Student: The target is an acyl carrier protein from Streptomycetaceae. The site mixes exposed hydrophobic side chains with charged ones and the open end of a helix. How does a small binder cover the greasy parts without stranding the polar groups? Here are the target and a 76-residue minibinder.

Target: MQPEFDEVEIRRLVTKQVESLTGTSAGEDDDLFDLGLTSANAALLSTWIEATFGVPVTMRTVFERPEIGLLVAAIAQPPGGGDRT

Starting binder: PPATPEEIFQSMAPLLILHEFGVPAEEVLERAEPEAEEPGGEAYRALVDEFRRLTEAGATPFEVQQALRALWKRLR

Structure prediction before any mutation:
Amino acid sequence: MQPEFDEVEIRRLVTKQVESLTGTSAGEDDDLFDLGLTSANAALLSTWIEATFGVPVTMRTVFERPEIGLLVAAIAQPPGGGDRT
Amino acid sequence: PPATPEEIFQSMAPLLILHEFGVPAEEVLERAEPEAEEPGGEAYRALVDEFRRLTEAGATPFEVQQALRALWKRLR
Repeated sequence: MQPEFDEVEIRRLVTKQVESLTGTSAGEDDDLFDLGLTSANAALLSTWIEATFGVPVTMRTVFERPEIGLLVAAIAQPPGGGDRT
Repeated sequence: PPATPEEIFQSMAPLLILHEFGVPAEEVLERAEPEAEEPGGEAYRALVDEFRRLTEAGATPFEVQQALRALWKRLR
């Protein structure tokens, strides 16, 4: 069962988790490894994302898309063409 | 047949994690070298060779992670 989250809430939760793991403020476009995200914490982040949002994000995905904005986009399904328009 | 991008990543990740946890580079290399000698492991061998070069030069786990991530993106 996939939890119901909008993109704003996904961004807020992901940002909070990233800041907890790195110990520093993280902008949407900052490369998380440049900010000090360890390889071990990238694995933990991917596991936390799957557990929280029900989306299968792997450690490899974090290495390929190391920015909050990209991770949020990968988690958020498009609202679907059937949402308002 | 060359290793797949997923196999290369799965082999690279333990190198980085063990090193970040403070395992001496020589010990990390001893664990990695048998796999790097397997047929089709040329990309992984390149990552292991770069790990050795950087750690022999005194690179930190952060510096090694950054360099290996860049090399992995070229190889996959």

Tutor: The binder lays its first and fourth helices across the site. All the structures and binding effects here are computed, and only experiments could confirm them.

Student: Binder Arg69, on helix 4, forms a salt bridge with target Asp31 and lies against target Phe33 and Phe63. Which way does Arg69→Met move binding?

Tutor: Sharply downward in the prediction, with no reliable placement on the target. Methionine offers a long greasy chain but no charge, so it probably leaves the aspartate without a partner.

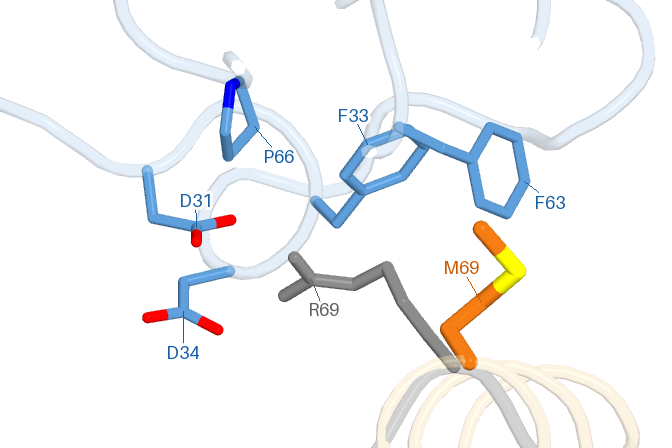
Arg69→Met, overlaid on the earlier pose near target Asp31, Phe33, Asp34 and Phe63, with the old side chain gray, the new one orange and target residues blue. The close-ups each come from a single predicted structure, whose polar contacts are dashed; the text goes by what most predictions agree on, which may be fewer bonds.

Student: Binder Glu20, on helix 1, touches target Thr38 and hydrogen-bonds to target Ser39 and the backbone of Ser39 and Ala40. Tell me what Glu20→Tyr does to affinity.

Tutor: It greatly lowers predicted affinity, and the binding pose becomes uncertain. Those target residues begin a helix, where exposed backbone NH groups welcome a carboxylate. A bulky, neutral ring is presumably a poor substitute.

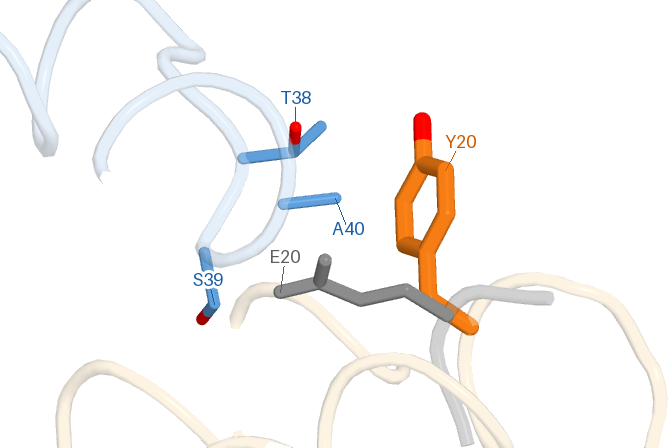
Glu20→Tyr, overlaid on the earlier pose beside target Thr38, Ser39 and Ala40.

Student: Binder Glu6, early in helix 1, pairs with target Arg60. I'm curious whether Glu6→Asp holds the target more firmly.

Tutor: No, about as firmly in the model. The shorter acid still makes the salt bridge, which likely explains the tie. Glu6 stays.

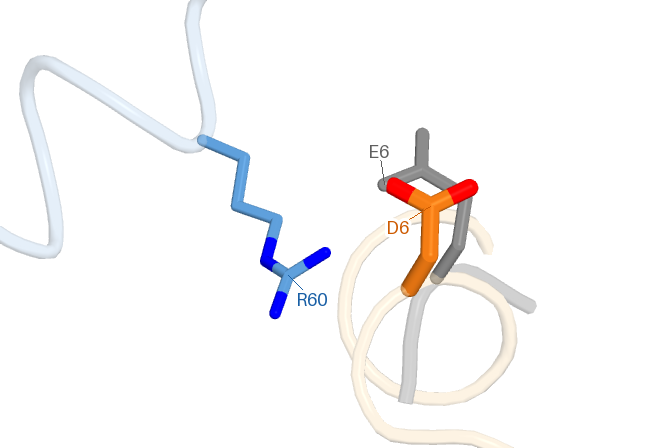
Glu6→Asp beside target Arg60.

Student: Binder Val28, on helix 2, has no lasting contact with the target. Does Val28→Ile make a better binder?

Tutor: Yes, it is predicted to, and this becomes the best design so far. Ile28 doesn't reach the target either, but binder Arg69 gains a second salt bridge, to target Asp34. Meanwhile binder Ile17, Gln66 and Arg76 stop packing against target Ala40, Phe33 and Glu64, respectively. The extra methyl group may adjust how the binder's helices sit together.

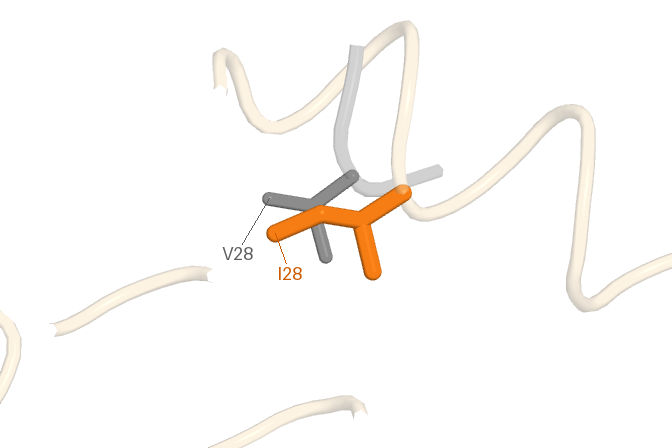
Val28→Ile, with no target residue near enough to draw.

Student: With Ile28 in place, binder Glu6 still pairs with target Arg60. In which direction does Glu6→Asp take binding now?

Tutor: Downward, by the prediction. Asp6 keeps its salt bridge, but binder Arg69 loses the one to target Asp34. The starting design had no such bridge to lose, which may be why the same edit was neutral there.

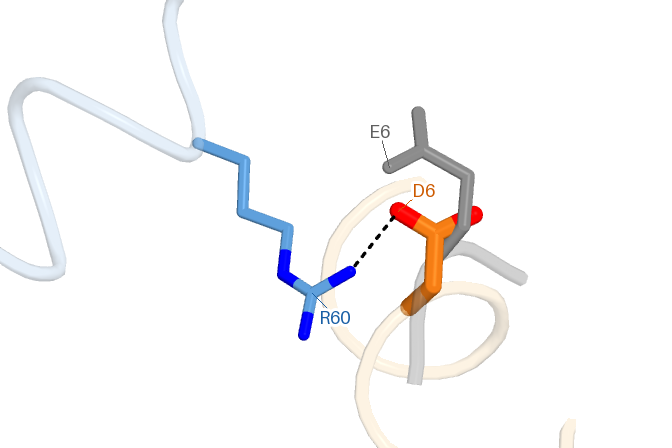
Glu6→Asp in the Ile28 design, beside target Arg60.

Student: Binder Arg69 now pairs with target Asp31 and Asp34 while resting on target Phe33 and Phe63. What does Arg69→Gln do to affinity?

Tutor: It lowers the computed affinity a great deal. Gln69 still meets both rings and hydrogen-bonds to the backbone of target Phe63, and binder Gln65 adds a bond to the backbone of target Ser39. But both salt bridges are gone. As with methionine, the missing charge seems the likely cause.

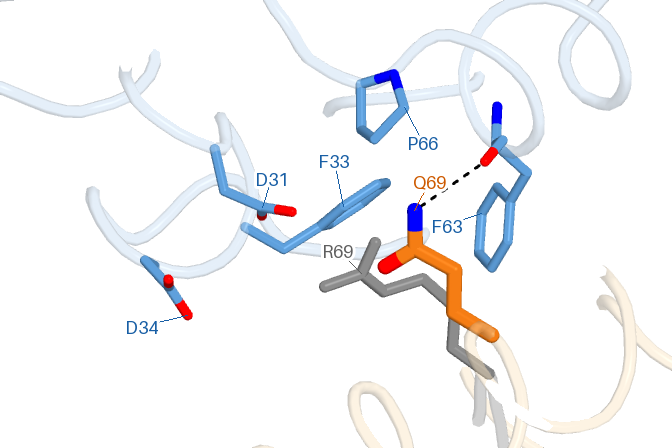
Arg69→Gln among target Asp31, Phe33, Asp34 and Phe63.

Student: Binder Gln65, on helix 4, lies against target Phe33 and hydrogen-bonds to target Ser39 and the backbone of Leu37. Would Gln65→Asp grip more firmly than the best design so far?

Tutor: No, the prediction is far weaker binding, without a trustworthy pose. Aspartate is shorter and cannot donate a hydrogen bond to a backbone carbonyl. It also brings negative charge toward an already acidic patch.

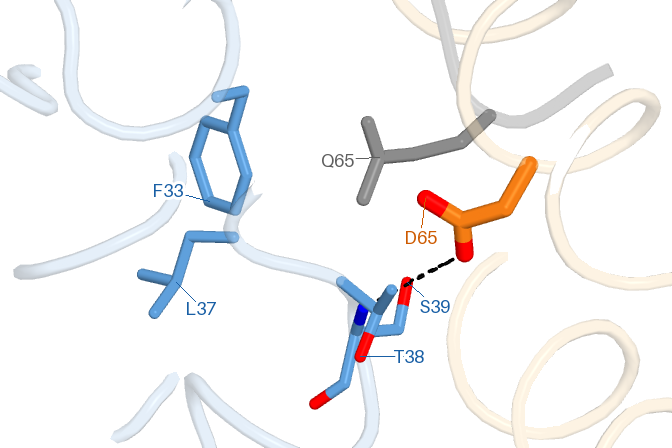
Gln65→Asp near target Phe33, Leu37, Thr38 and Ser39.

Student: Binder Glu20 and Gln65 both hydrogen-bond to target Ser39 and the nearby backbone. Do Glu20→Tyr and Gln65→Tyr together make a better binder?

Tutor: No, a much worse one in the model, which finds no convincing arrangement for the pair. Two large rings probably disrupt that polar network. Tyr20 was already damaging alone, so this says little about Tyr65.

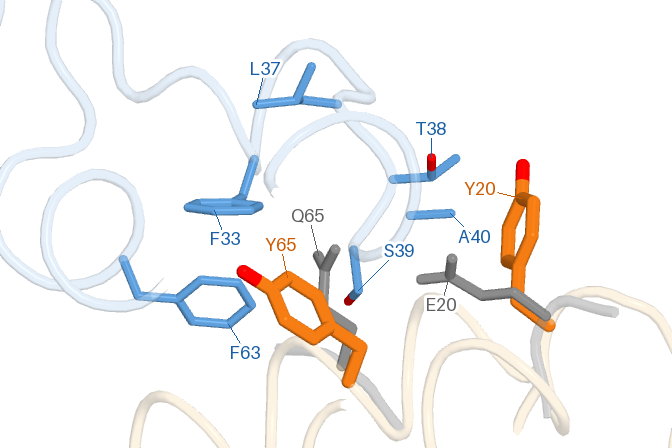
Glu20→Tyr and Gln65→Tyr, overlaid on the earlier pose near target Phe33, Leu37, Thr38, Ser39 and Ala40.

Student: Glu20→Asp keeps the binder's acid at the target's Thr38, Ser39 and Ala40. Which way does binding go?

Tutor: Predicted binding deteriorates badly. Asp20 still bonds to the backbone of target Ser39 and Ala40, but loses Thr38 and the other hydrogen bond to Ser39. Binder Gln65 and Arg69 pick up backbone bonds, yet binder Ile17 leaves target Ser39 and Arg69 leaves target Asp34. Reach apparently matters as well as charge.

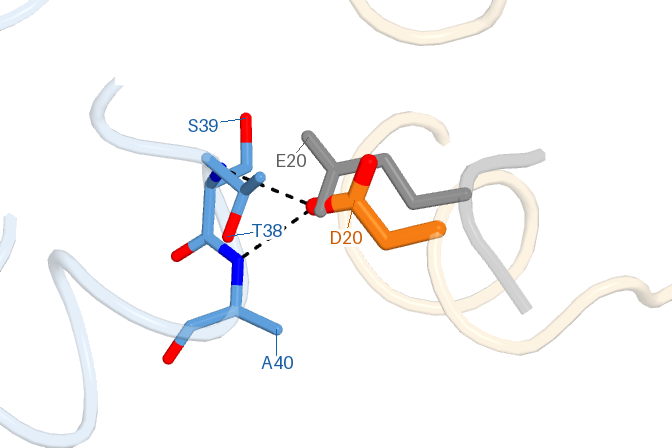
Glu20→Asp beside target Thr38, Ser39 and Ala40.

Student: Binder Gln66, on helix 4, hydrogen-bonds to target Asp34. Tell me how Gln66→Leu affects affinity.

Tutor: It lowers it in the prediction. Leu66 only grazes the aspartate and cannot hydrogen-bond to it. Binder Arg69 also trades its bridge to target Asp34 for a bond to the backbone of target Phe63, so the acid loses two partners, a plausible cost.

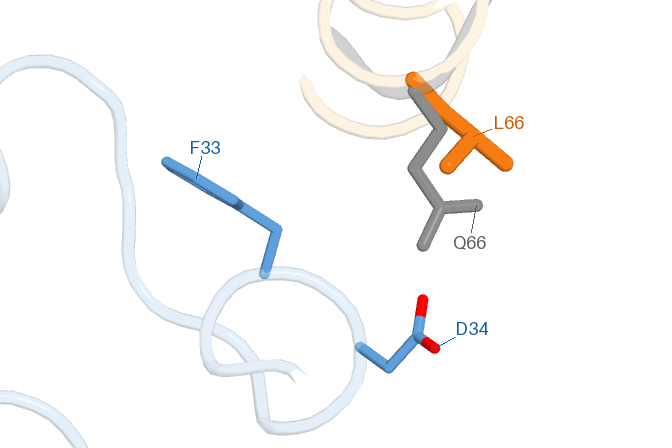
Gln66→Leu near target Phe33 and Asp34.

Student: Consider Glu20→Ser, where the binder's glutamate caps the target helix at Ser39 and Ala40. Is the target held more firmly?

Tutor: No, far less firmly by the model's estimate, and no dependable pose emerges. Serine can hydrogen-bond, but it has neither the length nor the charge that this spot seems to need.

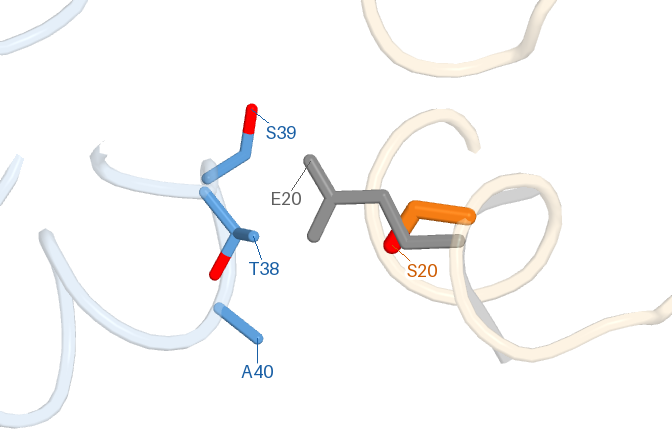
Glu20→Ser, overlaid on the earlier pose beside target Thr38, Ser39 and Ala40.

Student: Glu6→Asp with Arg69→Lys preserves the binder's charges facing target Arg60 and target Asp31 and Asp34. Is that a better binder?

Tutor: No, it is predicted to be much worse, with its position on the target unresolved. Asp6 alone cost less, suggesting that lysine adds to the damage, though no variant tests it alone. Its single amine may not span two acids as arginine's broad guanidinium can.

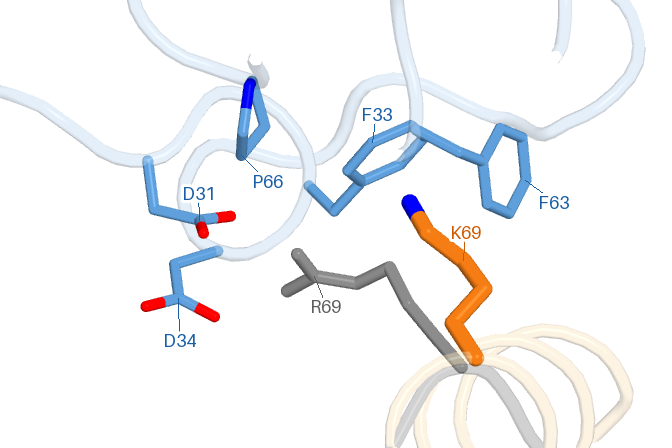
Arg69→Lys, overlaid on the earlier pose near target Asp31, Phe33, Asp34 and Phe63.

Student: On binder helix 1, Glu6 pairs with target Arg60, and Ile17 touches target Ser39 and Met59. Which direction does binding take with Glu6→Gln and Ile17→Val?

Tutor: Steeply downward in the model, and the docking is uncertain. One edit removes a charge and the other trims a hydrophobic contact. Either or both could be responsible.

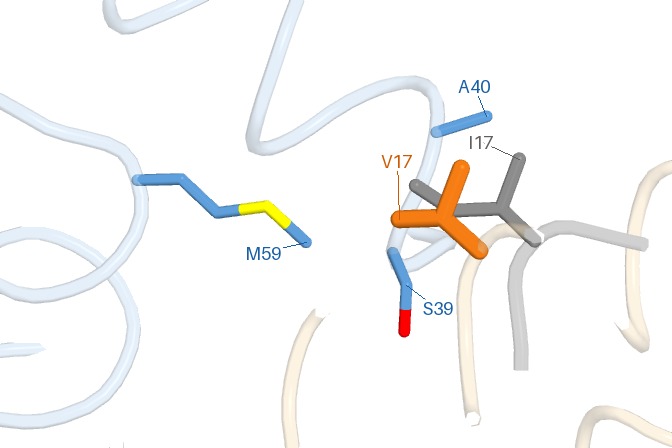
Ile17→Val near target Ser39, Ala40 and Met59.

Student: Binder Trp72, on helix 4, covers target Phe63 and Glu64. What does Trp72→Ile do to affinity?

Tutor: Predicted affinity falls a long way. Ile72 makes no consistent target contact, binder Ile17 shifts from target Met59 to Ala40, and binder Arg69 loses target Asp34. Being hydrophobic is evidently not enough here, and the indole's breadth probably supplies the reach.

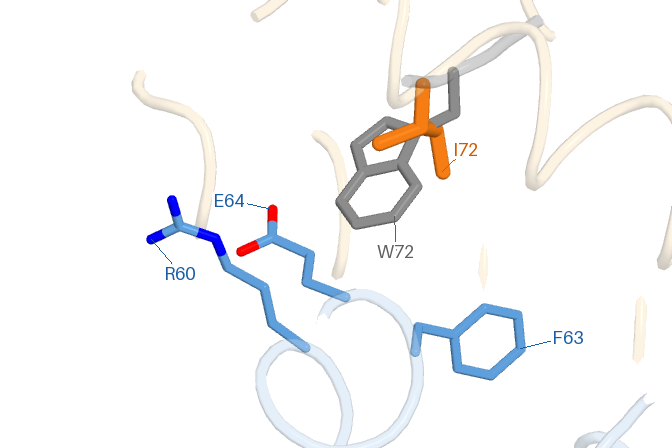
Trp72→Ile near target Arg60, Phe63 and Glu64.

Student: Binder Glu35, on helix 2, and Tyr44, on helix 3, have no regular contact with the target. I wonder whether Glu35→Arg with Tyr44→Leu binds more firmly.

Tutor: Yes, more firmly in the prediction, and both edits join Ile28 in the best design so far. Neither new residue engages the target, so contacts don't explain the gain. The binder's fold or overall charge might be involved, but neither edit can be credited separately.

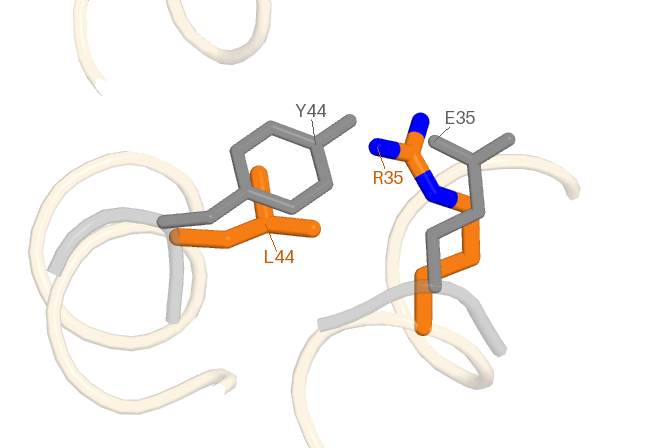
Glu35→Arg and Tyr44→Leu, with no target residue near enough to draw.

Student: Binder Phe9, on helix 1, rests on target Met59, Arg60 and Phe63, while binder Gln65 touches target Phe33 and bonds to Leu37 and Ser39. Do Phe9→Val and Gln65→Leu improve the binder?

Tutor: No, the model makes it far worse. Val9 keeps the same neighbors with a smaller side chain. Leu65 touches target Phe33 and Thr38 but makes neither hydrogen bond, and binder Ala13 and Ile17 lose target Met59. Lost polar bonds and looser packing could both contribute.

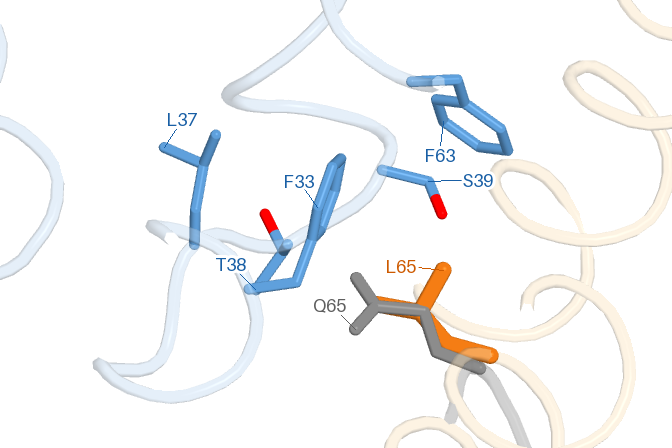
Gln65→Leu near target Phe33, Leu37, Thr38 and Ser39.

Student: Gln66→Tyr puts a ring and hydroxyl where the binder's amide bonds to target Asp34. Which way does binding move?

Tutor: Downward, as predicted for leucine. Tyr66 finds no stable contact, and although binder Ile17 gains target Ala40, binder Arg69 again loses target Asp34. Glutamine may help hold that acid where the arginine can reach it.

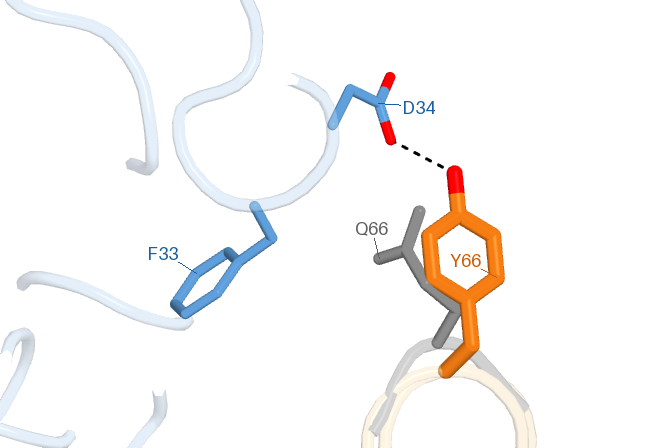
Gln66→Tyr near target Phe33 and Asp34.

Student: Binder Phe62, on helix 4, only brushes target Phe33 and Asp34. Tell me what Phe62→Val does to affinity.

Tutor: It lowers the modelled affinity greatly. Val62 loses even that light touch. Binder Gln66 and Arg69 gain bonds to the backbone of target Phe33 and Phe63, respectively, but Arg69 parts from target Asp34. The ring may support the neighboring contacts, or β-branched valine may suit the helix poorly.

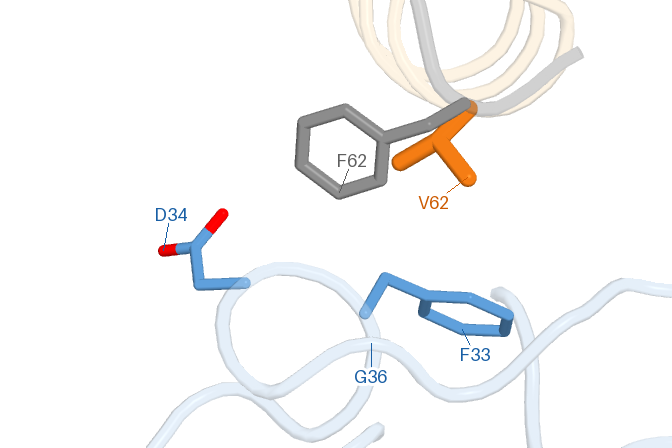
Phe62→Val near target Phe33, Asp34 and Gly36.

Student: And Phe62→Tyr, at that same light contact with target Phe33 and Asp34? Is the hold firmer?

Tutor: No, it is predicted to be about as firm, so Phe62 stays. Tyrosine skims the same two residues. The ring appears to be what counts, with the hydroxyl adding little.

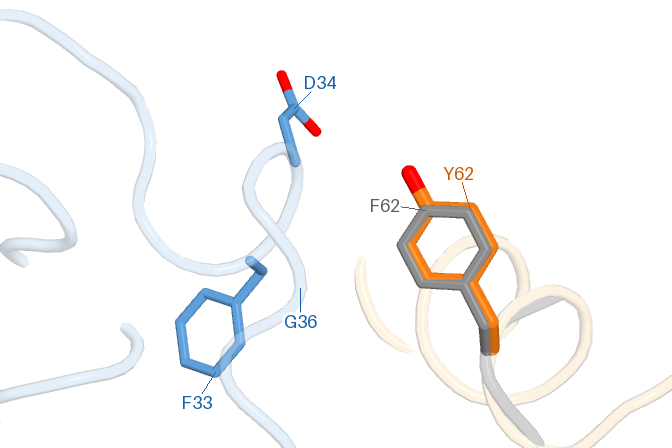
Phe62→Tyr near target Phe33, Asp34 and Gly36.

Student: Which design is best overall?

Tutor: The one carrying Val28→Ile, Glu35→Arg and Tyr44→Leu. It is predicted to bind far better than the start, with a confidently modelled interface, although none of those residues makes steady contact with the target.

Final binder: PPATPEEIFQSMAPLLILHEFGVPAEEILERAEPRAEEPGGEALRALVDEFRRLTEAGATPFEVQQALRALWKRLR

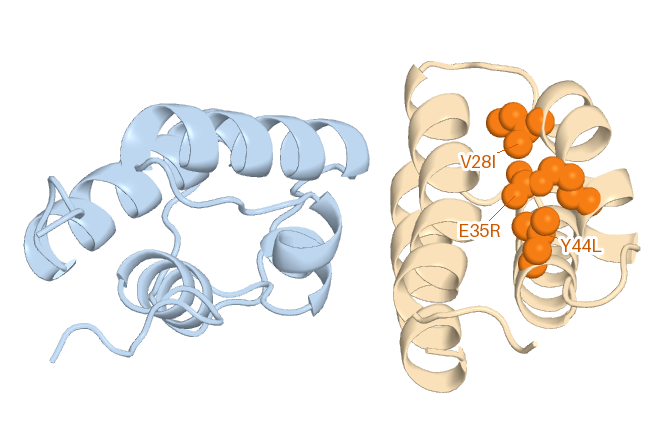
The final complex, with the target pale blue, the binder pale orange and the side chains that differ from the start as orange spheres.

Student: So what does this target want from a binder?

Tutor: The predictions favor a precise polar network beside broad hydrophobic cover. Binder position 20 needs glutamate's charge and length at target Ser39 and Ala40. Position 69 favors arginine, lying over target Phe33 and Phe63 and pairing with Asp31 and Asp34. Glutamines at binder 65 and 66 supply hydrogen bonds, and binder Glu6 meets target Arg60.

For packing, they favor tryptophan at binder 72 and an aromatic ring at 62. Binder Phe9 and Ile17 cover target Met59, though neither was edited alone. Avoid shortening or neutralizing the key charged side chains, replacing the amides with acids or hydrophobic groups, and shrinking the rings. Look for predicted gains in the helices behind the interface, while keeping those contacts intact.